# A minibinder interface on a Thermomonas DUF1799 protein

The starting design was a 94-residue minibinder that laid two helices against a largely helical site on a DUF1799 domain-containing protein from Thermomonas.

Target sequence: MAPPDPEPEIELWPECMPSVEVFLACATQWRLDAAGNPLGMDYPALEAVMRMLGTADVRQTFADVQVMEAEVLRVFSAAGGAK

Starting binder: SPEDERVELRLRVRVTSKSGDVVEVDLLKDVPRAKRRFRIRRLADGLLQLARKMGNEDAEVEVDVDGDEIELSGVSDEDIEIMAMAVHALVAFL

Folding the sequences together gives this model.
Amino acid sequence: MAPPDPEPEIELWPECMPSVEVFLACATQWRLDAAGNPLGMDYPALEAVMRMLGTADVRQTFADVQVMEAEVLRVFSAAGGAK
Amino acid sequence: SPEDERVELRLRVRVTSKSGDVVEVDLLKDVPRAKRRFRIRRLADGLLQLARKMGNEDAEVEVDVDGDEIELSGVSDEDIEIMAMAVHALVAFL
């Protein structure tokens, strides 16, 4: 009888989901250029959202939001039309 | 090793509202070939979980493994643009 397999790697979204929810709660809080392309998130608004949602780990959530922000900016700068 | 080979994941995510409005997101991501199907499924599951958490209890997701397409349906008209943004958010952690 072979030894049991190691537990499968679980890559569920539990650790990042609170950060994703904060990011999406800020969907209307982006600075935009004249054409409507995102320039960056309004960080004072982000702080207010995290406070209102009772975010447990503000430092980690802010870092996670910046990762998501960078991805959005990368996509929009490459195409000028993808959102 | 062929298992270490990376491939470009070309993925289309279609979000369809209950009224039939559609938002599509196209994205490209380098992934290990061996993990391509798993990561597509993981993204689809994350989108469904998020949609339902937002109150879209009738939301459903389908994955077309041959076409690298995900369709998320049964989302309210109010939520389809947010779910399109959620694709980018989840891909950032993919």
């Amino acid at each position: 009888m072979a030894p049991p397999d190691p537990e499968p790697e679980i890559e569920l979204w539990p650790e990042c989901m609170p950060s994703v929810e904060v990011f999406l709660a800020c969907a209307t809080q982006w600075r935009l250029d004249a054409a409507g392309n995102p320039l960056g998130m309004d960080y004072p608004a982000l702080e207010a959202v995290m406070r209102m949602l009772g975010t447990a780990d503000v430092r980690q959530t802010f870092a996670d939001v910046q990762v998501m922000e960078a991805e959005v900016l990368r996509v929009f700068s490459a195409a000028g039309g993808a959102k | 090793s062929p298992e270490d080979e990376r491939v470009e994941l070309r993925l289309r995510v279609r979000v369809t509202s209950k009224s039939g409005d559609v938002v599509e997101v196209d994205l490209l991501k380098d992934v290990p070939r061996a993990k391509r199907r798993f990561r597509i499924r993981r993204l689809a599951d994350g989108l469904l979980q998020l949609a339902r958490k937002m109150g879209n209890e009738d939301a459903e997701v389908e994955v077309d493994v041959d076409g690298d397409e995900i369709e998320l349906s049964g989302v309210s008209d109010e939520d389809i643009e947010i779910m399109a943004m959620a694709v980018h958010a989840l891909v950032a952690f993919l």

Helix 2 rested on a mostly nonpolar surface that included target V20, F23, L24 and M68. Helix 1 ran alongside, with R42 and K53 forming salt bridges to target E11 and E21, respectively. All structures and outcomes here were computed, with no assay behind them. Each mutant was built on and compared with the baseline, the best design up to that point.

## Helix 1 beside target W13

In F38Y/G46W/L94Y, only G46 had originally reached the target, grazing its W13 and M17. The predicted outcome was a loss of affinity. W46 lay against target W13 and P14, but R42 lost its backbone hydrogen bond to target W13, perhaps displaced by the added bulk.

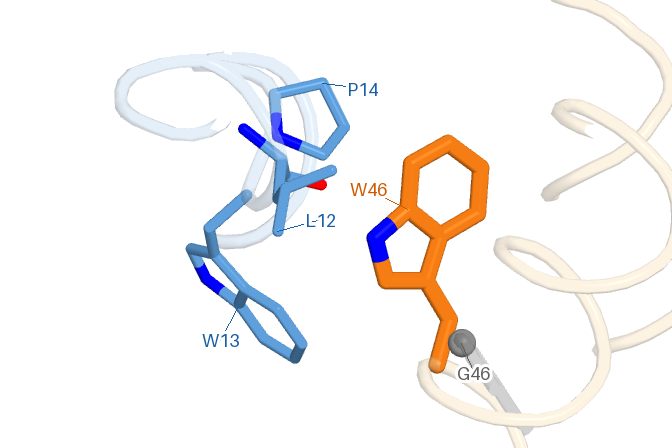
G46W near target W13 and P14, with the old side chain gray, the new one orange and target residues blue. These views use one predicted model apiece and draw its polar contacts as dashes; the text follows the consensus of the predictions, so the two can differ.

R42E/Q49R/V91A reversed the charge facing target E11 and W13 and altered light contacts with target M17 and E71. Its computed effect on binding was essentially nil, and the baseline stayed. E42 gave up the salt bridge but still touched and hydrogen-bonded to target W13, suggesting that the charge pair was dispensable.

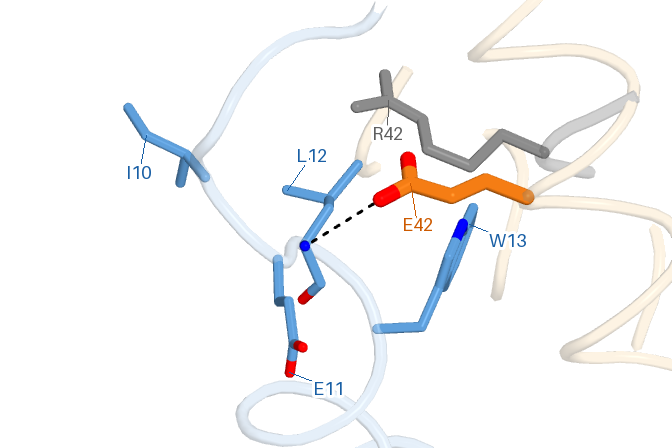
R42E beside target E11 and W13.

## Helix 2 and its surroundings

I82R/H88V/F93L changed residues resting, respectively, on target L24, on target V75, and among target C16, D64 and M68. If it were adopted, the target was predicted to be held far more weakly. V88 reached further residues, but R82 only brushed target L24 and L93 lost target C16. Thinner nonpolar packing at both ends of the helix may have been responsible.

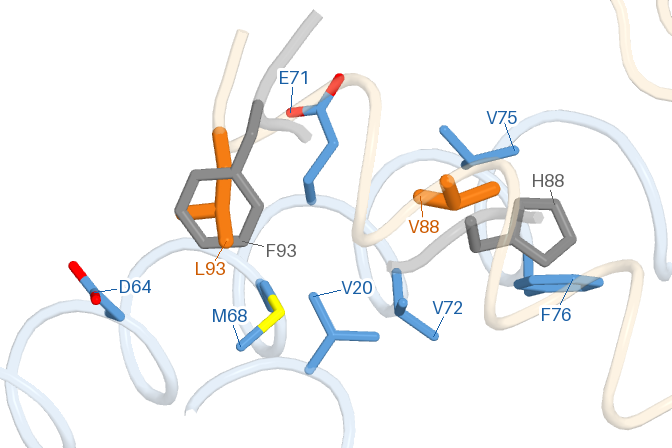
F93L and H88V with target D64, M68, E71 and V75.

F38M/I82W/H88V combined a noncontacting position with the residues over target L24 and V75. The prediction flagged a possible large loss of affinity. W82 kept target L24, and V88 spread across target E71, V72, V75 and F76, so the contacts offered little explanation. Valine's poor helix propensity might have mattered in both H88V mutants.

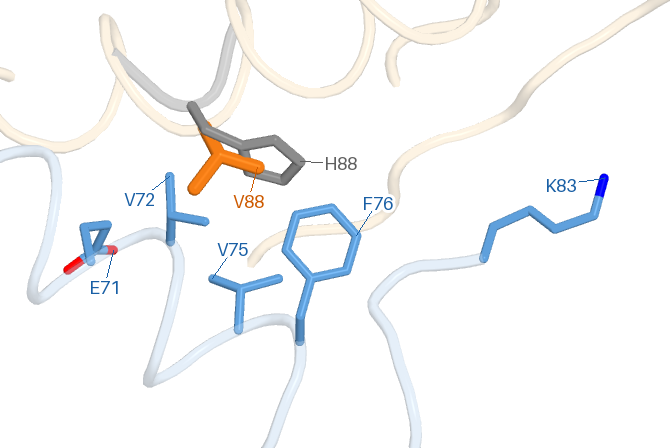
H88V facing target E71, V72, V75 and F76.

L43M/A89L/F93H replaced a light contact with target W13, the alanine against target F23 and M68, and the ring beside target C16. In the model, this binder might well bind far less avidly. Its pose shifted: L89 left target F23, and H93 exchanged packing for hydrogen bonds to target W13 and D64. Leucine may have been too large for the alanine's space.

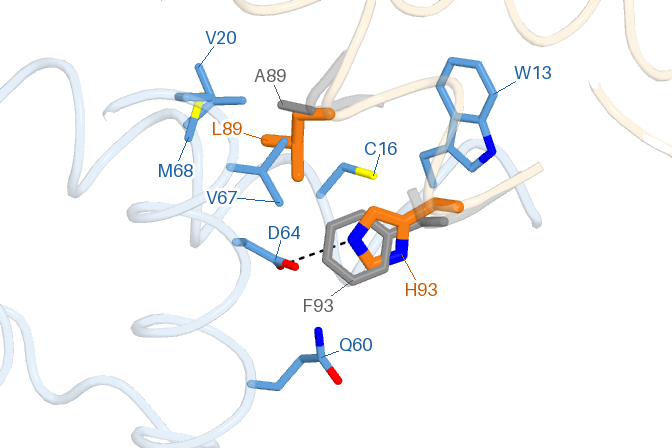
F93H and A89L near target W13, D64 and M68, with the old binder laid onto the new pose.

F38E/G46A/K53H altered the free F38, the glycine near target W13 and the lysine paired with target E21. A large loss of affinity was predicted. H53, shorter and mostly neutral, lost the salt bridge. A46 met target W13 and, as with G46W, the backbone hydrogen bond from R42 vanished, hinting that even a methyl group crowded this spot.

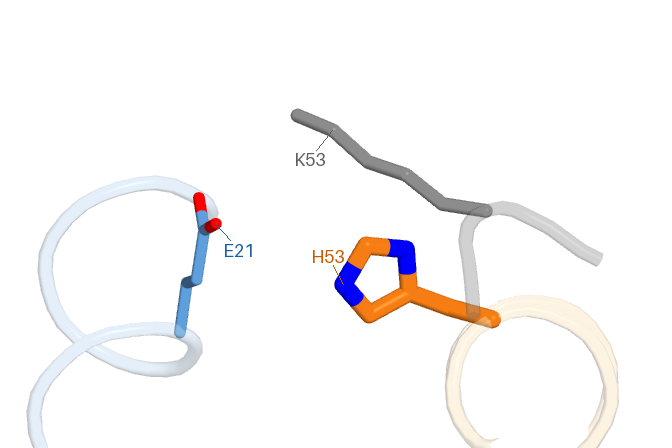
K53H opposite target E21.

L43G/A92P/F93Y changed the leucine near target W13 and neighbouring residues that both touched target M68. Its modelled effect was to reduce binding sharply. No reliable pose emerged, possibly because glycine and proline each destabilize helices.

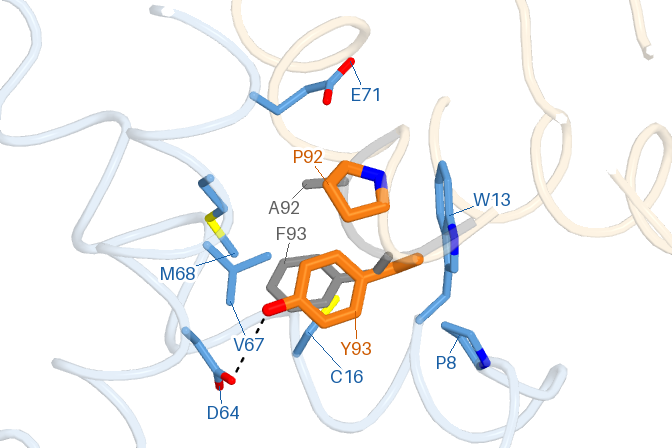
F93Y and A92P near target C16, D64, V67 and M68.

F38R/D68A/F93L paired two noncontacting binder positions with the ring against target C16, D64 and M68. With these substitutions, the target was expected to be held far more weakly. R38 reached target E7 and L93 retained the ring's partners, but A92 lost target V67 and M68. Leucine may have supported the helix end less well.

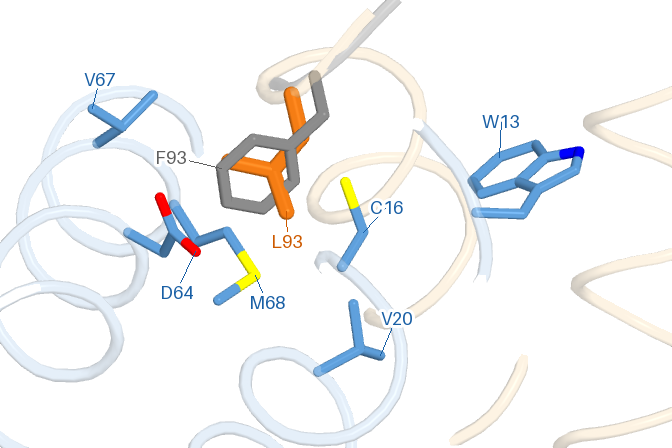
F93L among target C16, D64, V67 and M68.

A86K/L90Y/F93Y enlarged residues touching target L24, W13, V20 and C16. The calculation flagged a possible severe loss of affinity. The binder could not be placed with confidence; added bulk and polarity probably suited this close, nonpolar fit poorly.

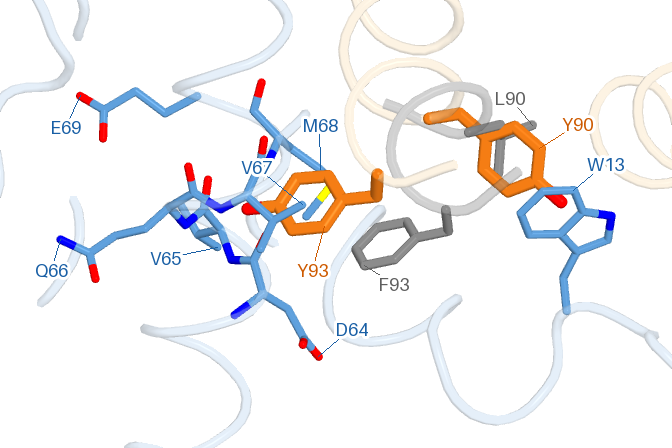
F93Y and L90Y near target W13, D64 and M68, with the mutant laid onto the baseline pose.

R42E/A89K/L90M changed the partners of target E11 and W13, target F23 and M68, and target W13 and V20, respectively. By prediction, the binder might well bind much less avidly, and its pose was uncertain. Since R42E had been tolerated earlier, suspicion fell on helix 2, particularly a lysine forced into the alanine's nonpolar niche.

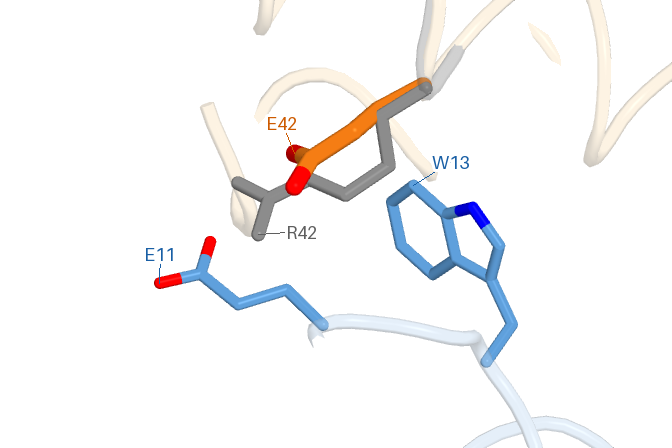
R42E near target E11 and W13, with the mutant laid onto the baseline pose.

## The start of helix 1 and its neighbours

K35P/R41Y/R42K altered two residues without lasting contacts and the arginine engaging target E11 and W13. The predicted outcome was a gain of affinity, and this mutant became the baseline. K42 kept the backbone hydrogen bond and packing with target W13 without the salt bridge. K29 now lay against target E71, and L50 reached target M17 and V20, although those L50 contacts had also appeared in poorer mutants. Neither P35 nor Y41 engaged the target, so any contribution from them was presumably indirect.

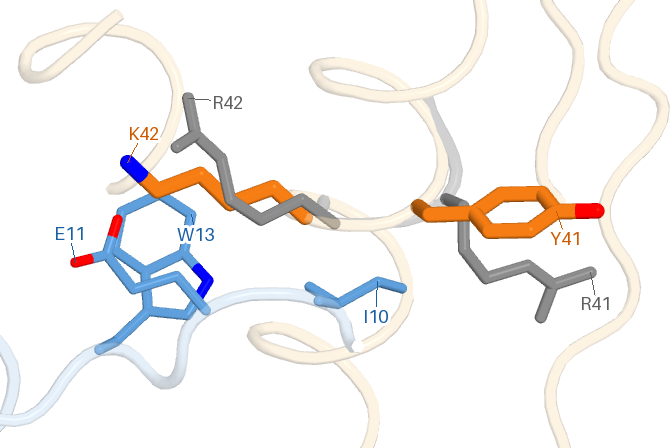
R42K and R41Y near target I10, E11 and W13.

K29W/K42P/I82L replaced the strand 2 lysine that touched target R74 and formed a salt bridge with target E71, along with partners of target W13 and L24. Its computed effect was to reduce binding. L82 kept its contact, but W29 disengaged and P42 retained only the backbone hydrogen bond. Either loss could have accounted for the decline.

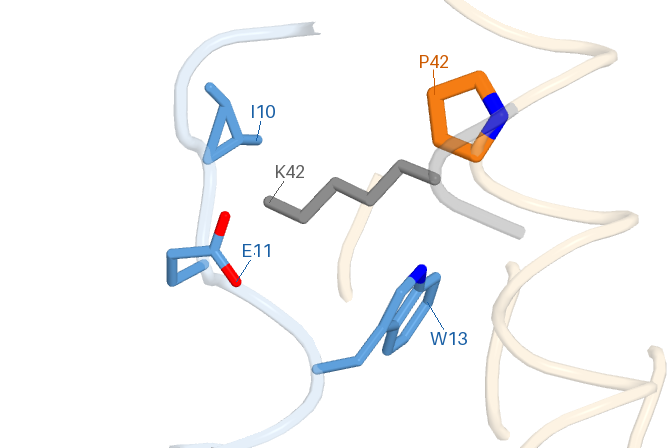
K42P beside target I10, E11 and W13.

L43F/H88A/A89P changed residues adjoining target W13, V75, F23 and M68. Were it adopted, the predicted hold on the target would be far weaker. No dependable pose was found, plausibly because proline disrupted helix 2 in the middle of its binding face.

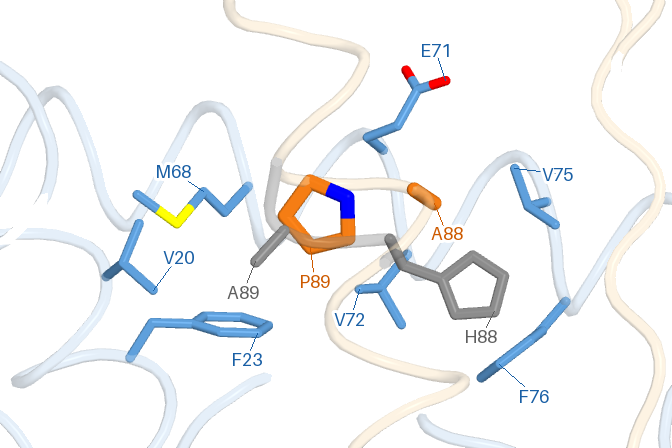
A89P and H88A near target F23, M68 and V75.

## Strand 2 and the end of helix 2

L28Y/Q49E/F93W altered a glancing contact with target R74, a contact with target M17, and the ring then touching target C16, D64, V67 and M68. The prediction flagged a possible affinity gain, and all three substitutions entered the baseline. Y28 made a backbone hydrogen bond to target R74, while E49 only skimmed target M17. W93 kept the same partners and may have filled their pocket more completely, although no substitution could be credited alone.

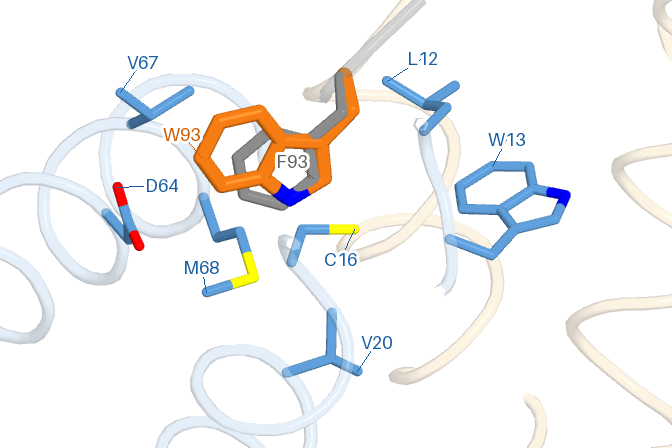
F93W among target C16, D64, V67 and M68.

L43I/H88K/W93L changed the residues against target W13, target V75 and F76, and the pocket around target C16. In the model, the binder might well bind far less avidly, and it had no trustworthy pose. A charge over nonpolar residues and a smaller pocket occupant were both plausible causes.

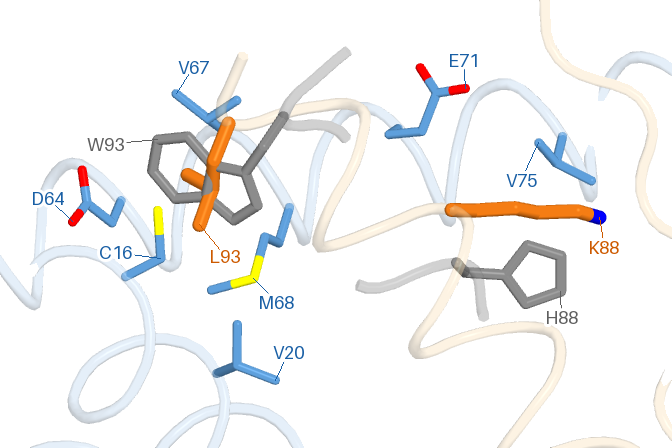
W93L and H88K near target C16, M68 and V75.

D45Y/I82V/W93L changed a noncontacting aspartate and shortened the residues on target L24 and C16. The predicted outcome was a large affinity loss. V82 only grazed target L24, L93 lost target C16, and strand 2 lost its hydrogen bond and salt bridge. Every mutant carrying L93 had fared much worse, consistent with a preference for a large ring.

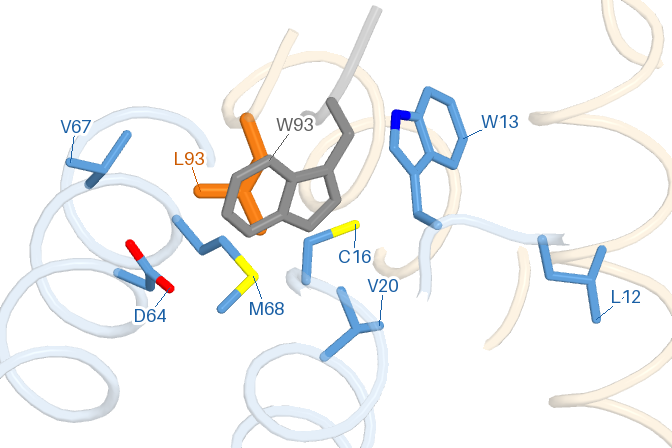
W93L among target C16, D64, V67 and M68.

K29R/E49Y/A89H replaced the lysine paired with target E71, the glutamate near target M17 and the alanine against target F23 and M68. Its modelled effect was a steep reduction in binding, with no settled pose. Histidine probably overfilled position 89, where every replacement had accompanied a large predicted loss.

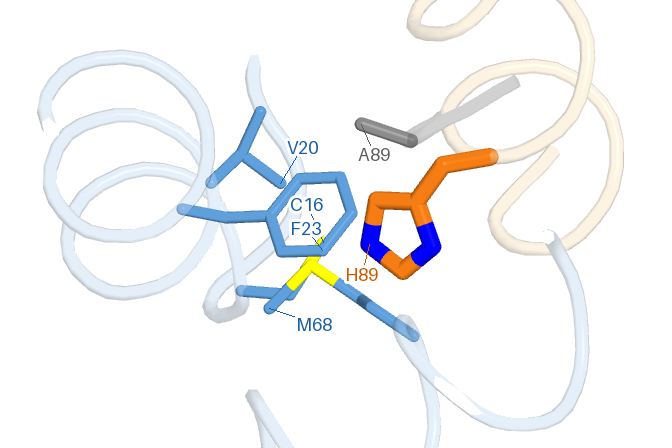
A89H near target F23 and M68.

Y28F/G46S/A92E altered the partner of target R74, the glycine by target W13 and the alanine against target V67, M68 and E71. If it were adopted, the target was expected to be held much more weakly. The pose was again unresolved. E92 may have been crowded and repelled by target E71, while S46 may have lacked room.

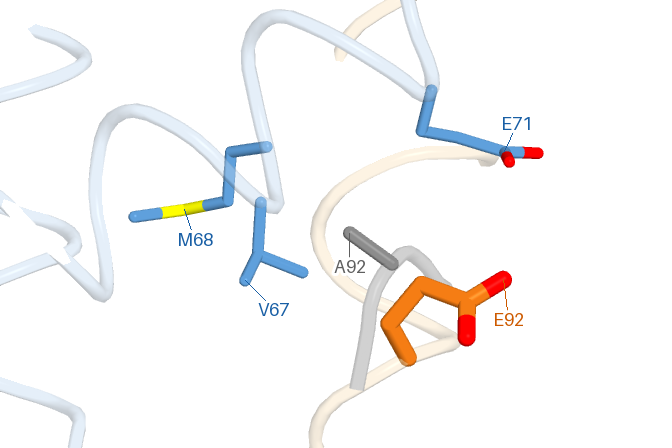
A92E facing target V67, M68 and E71.

## The assembled interface

The best design carried K35P/R41Y/R42K and L28Y/Q49E/F93W. It had a confidently modelled interface and was predicted to bind better than the start.

Final binder: SPEDERVELRLRVRVTSKSGDVVEVDLYKDVPRAPRRFRIYKLADGLLELARKMGNEDAEVEVDVDGDEIELSGVSDEDIEIMAMAVHALVAWL

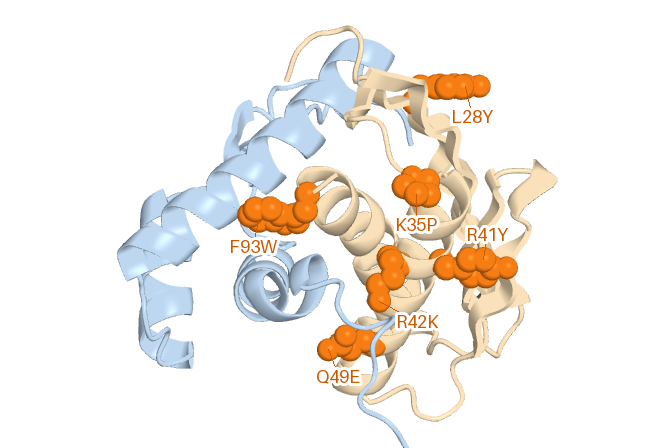
The final complex, with the target pale blue, the binder pale orange and side chains differing from the start as orange spheres.

Because substitutions always came in groups, preferences at single positions remained inferences. The predictions favored an intact, closely fitted helix 2: alanine at 86, 89 and 92, aliphatic I82, M85 and L90 over target L24, F23, V20 and W13, and H88 against target V75 and F76. At 93 they favored tryptophan or phenylalanine among target C16, D64, V67 and M68.

On helix 1, they favored hydrogen bonding from position 42 to target W13 over a charge pair with target E11, together with L43, an unobstructive G46, and L50 across target M17, V20 and L24. At the edges, they favored K53 and K29 opposite target E21 and E71, and Y28 beside target R74. They disfavored proline within either helix, bulk or charge at the interface alanines, and leucine, histidine or tyrosine at 93.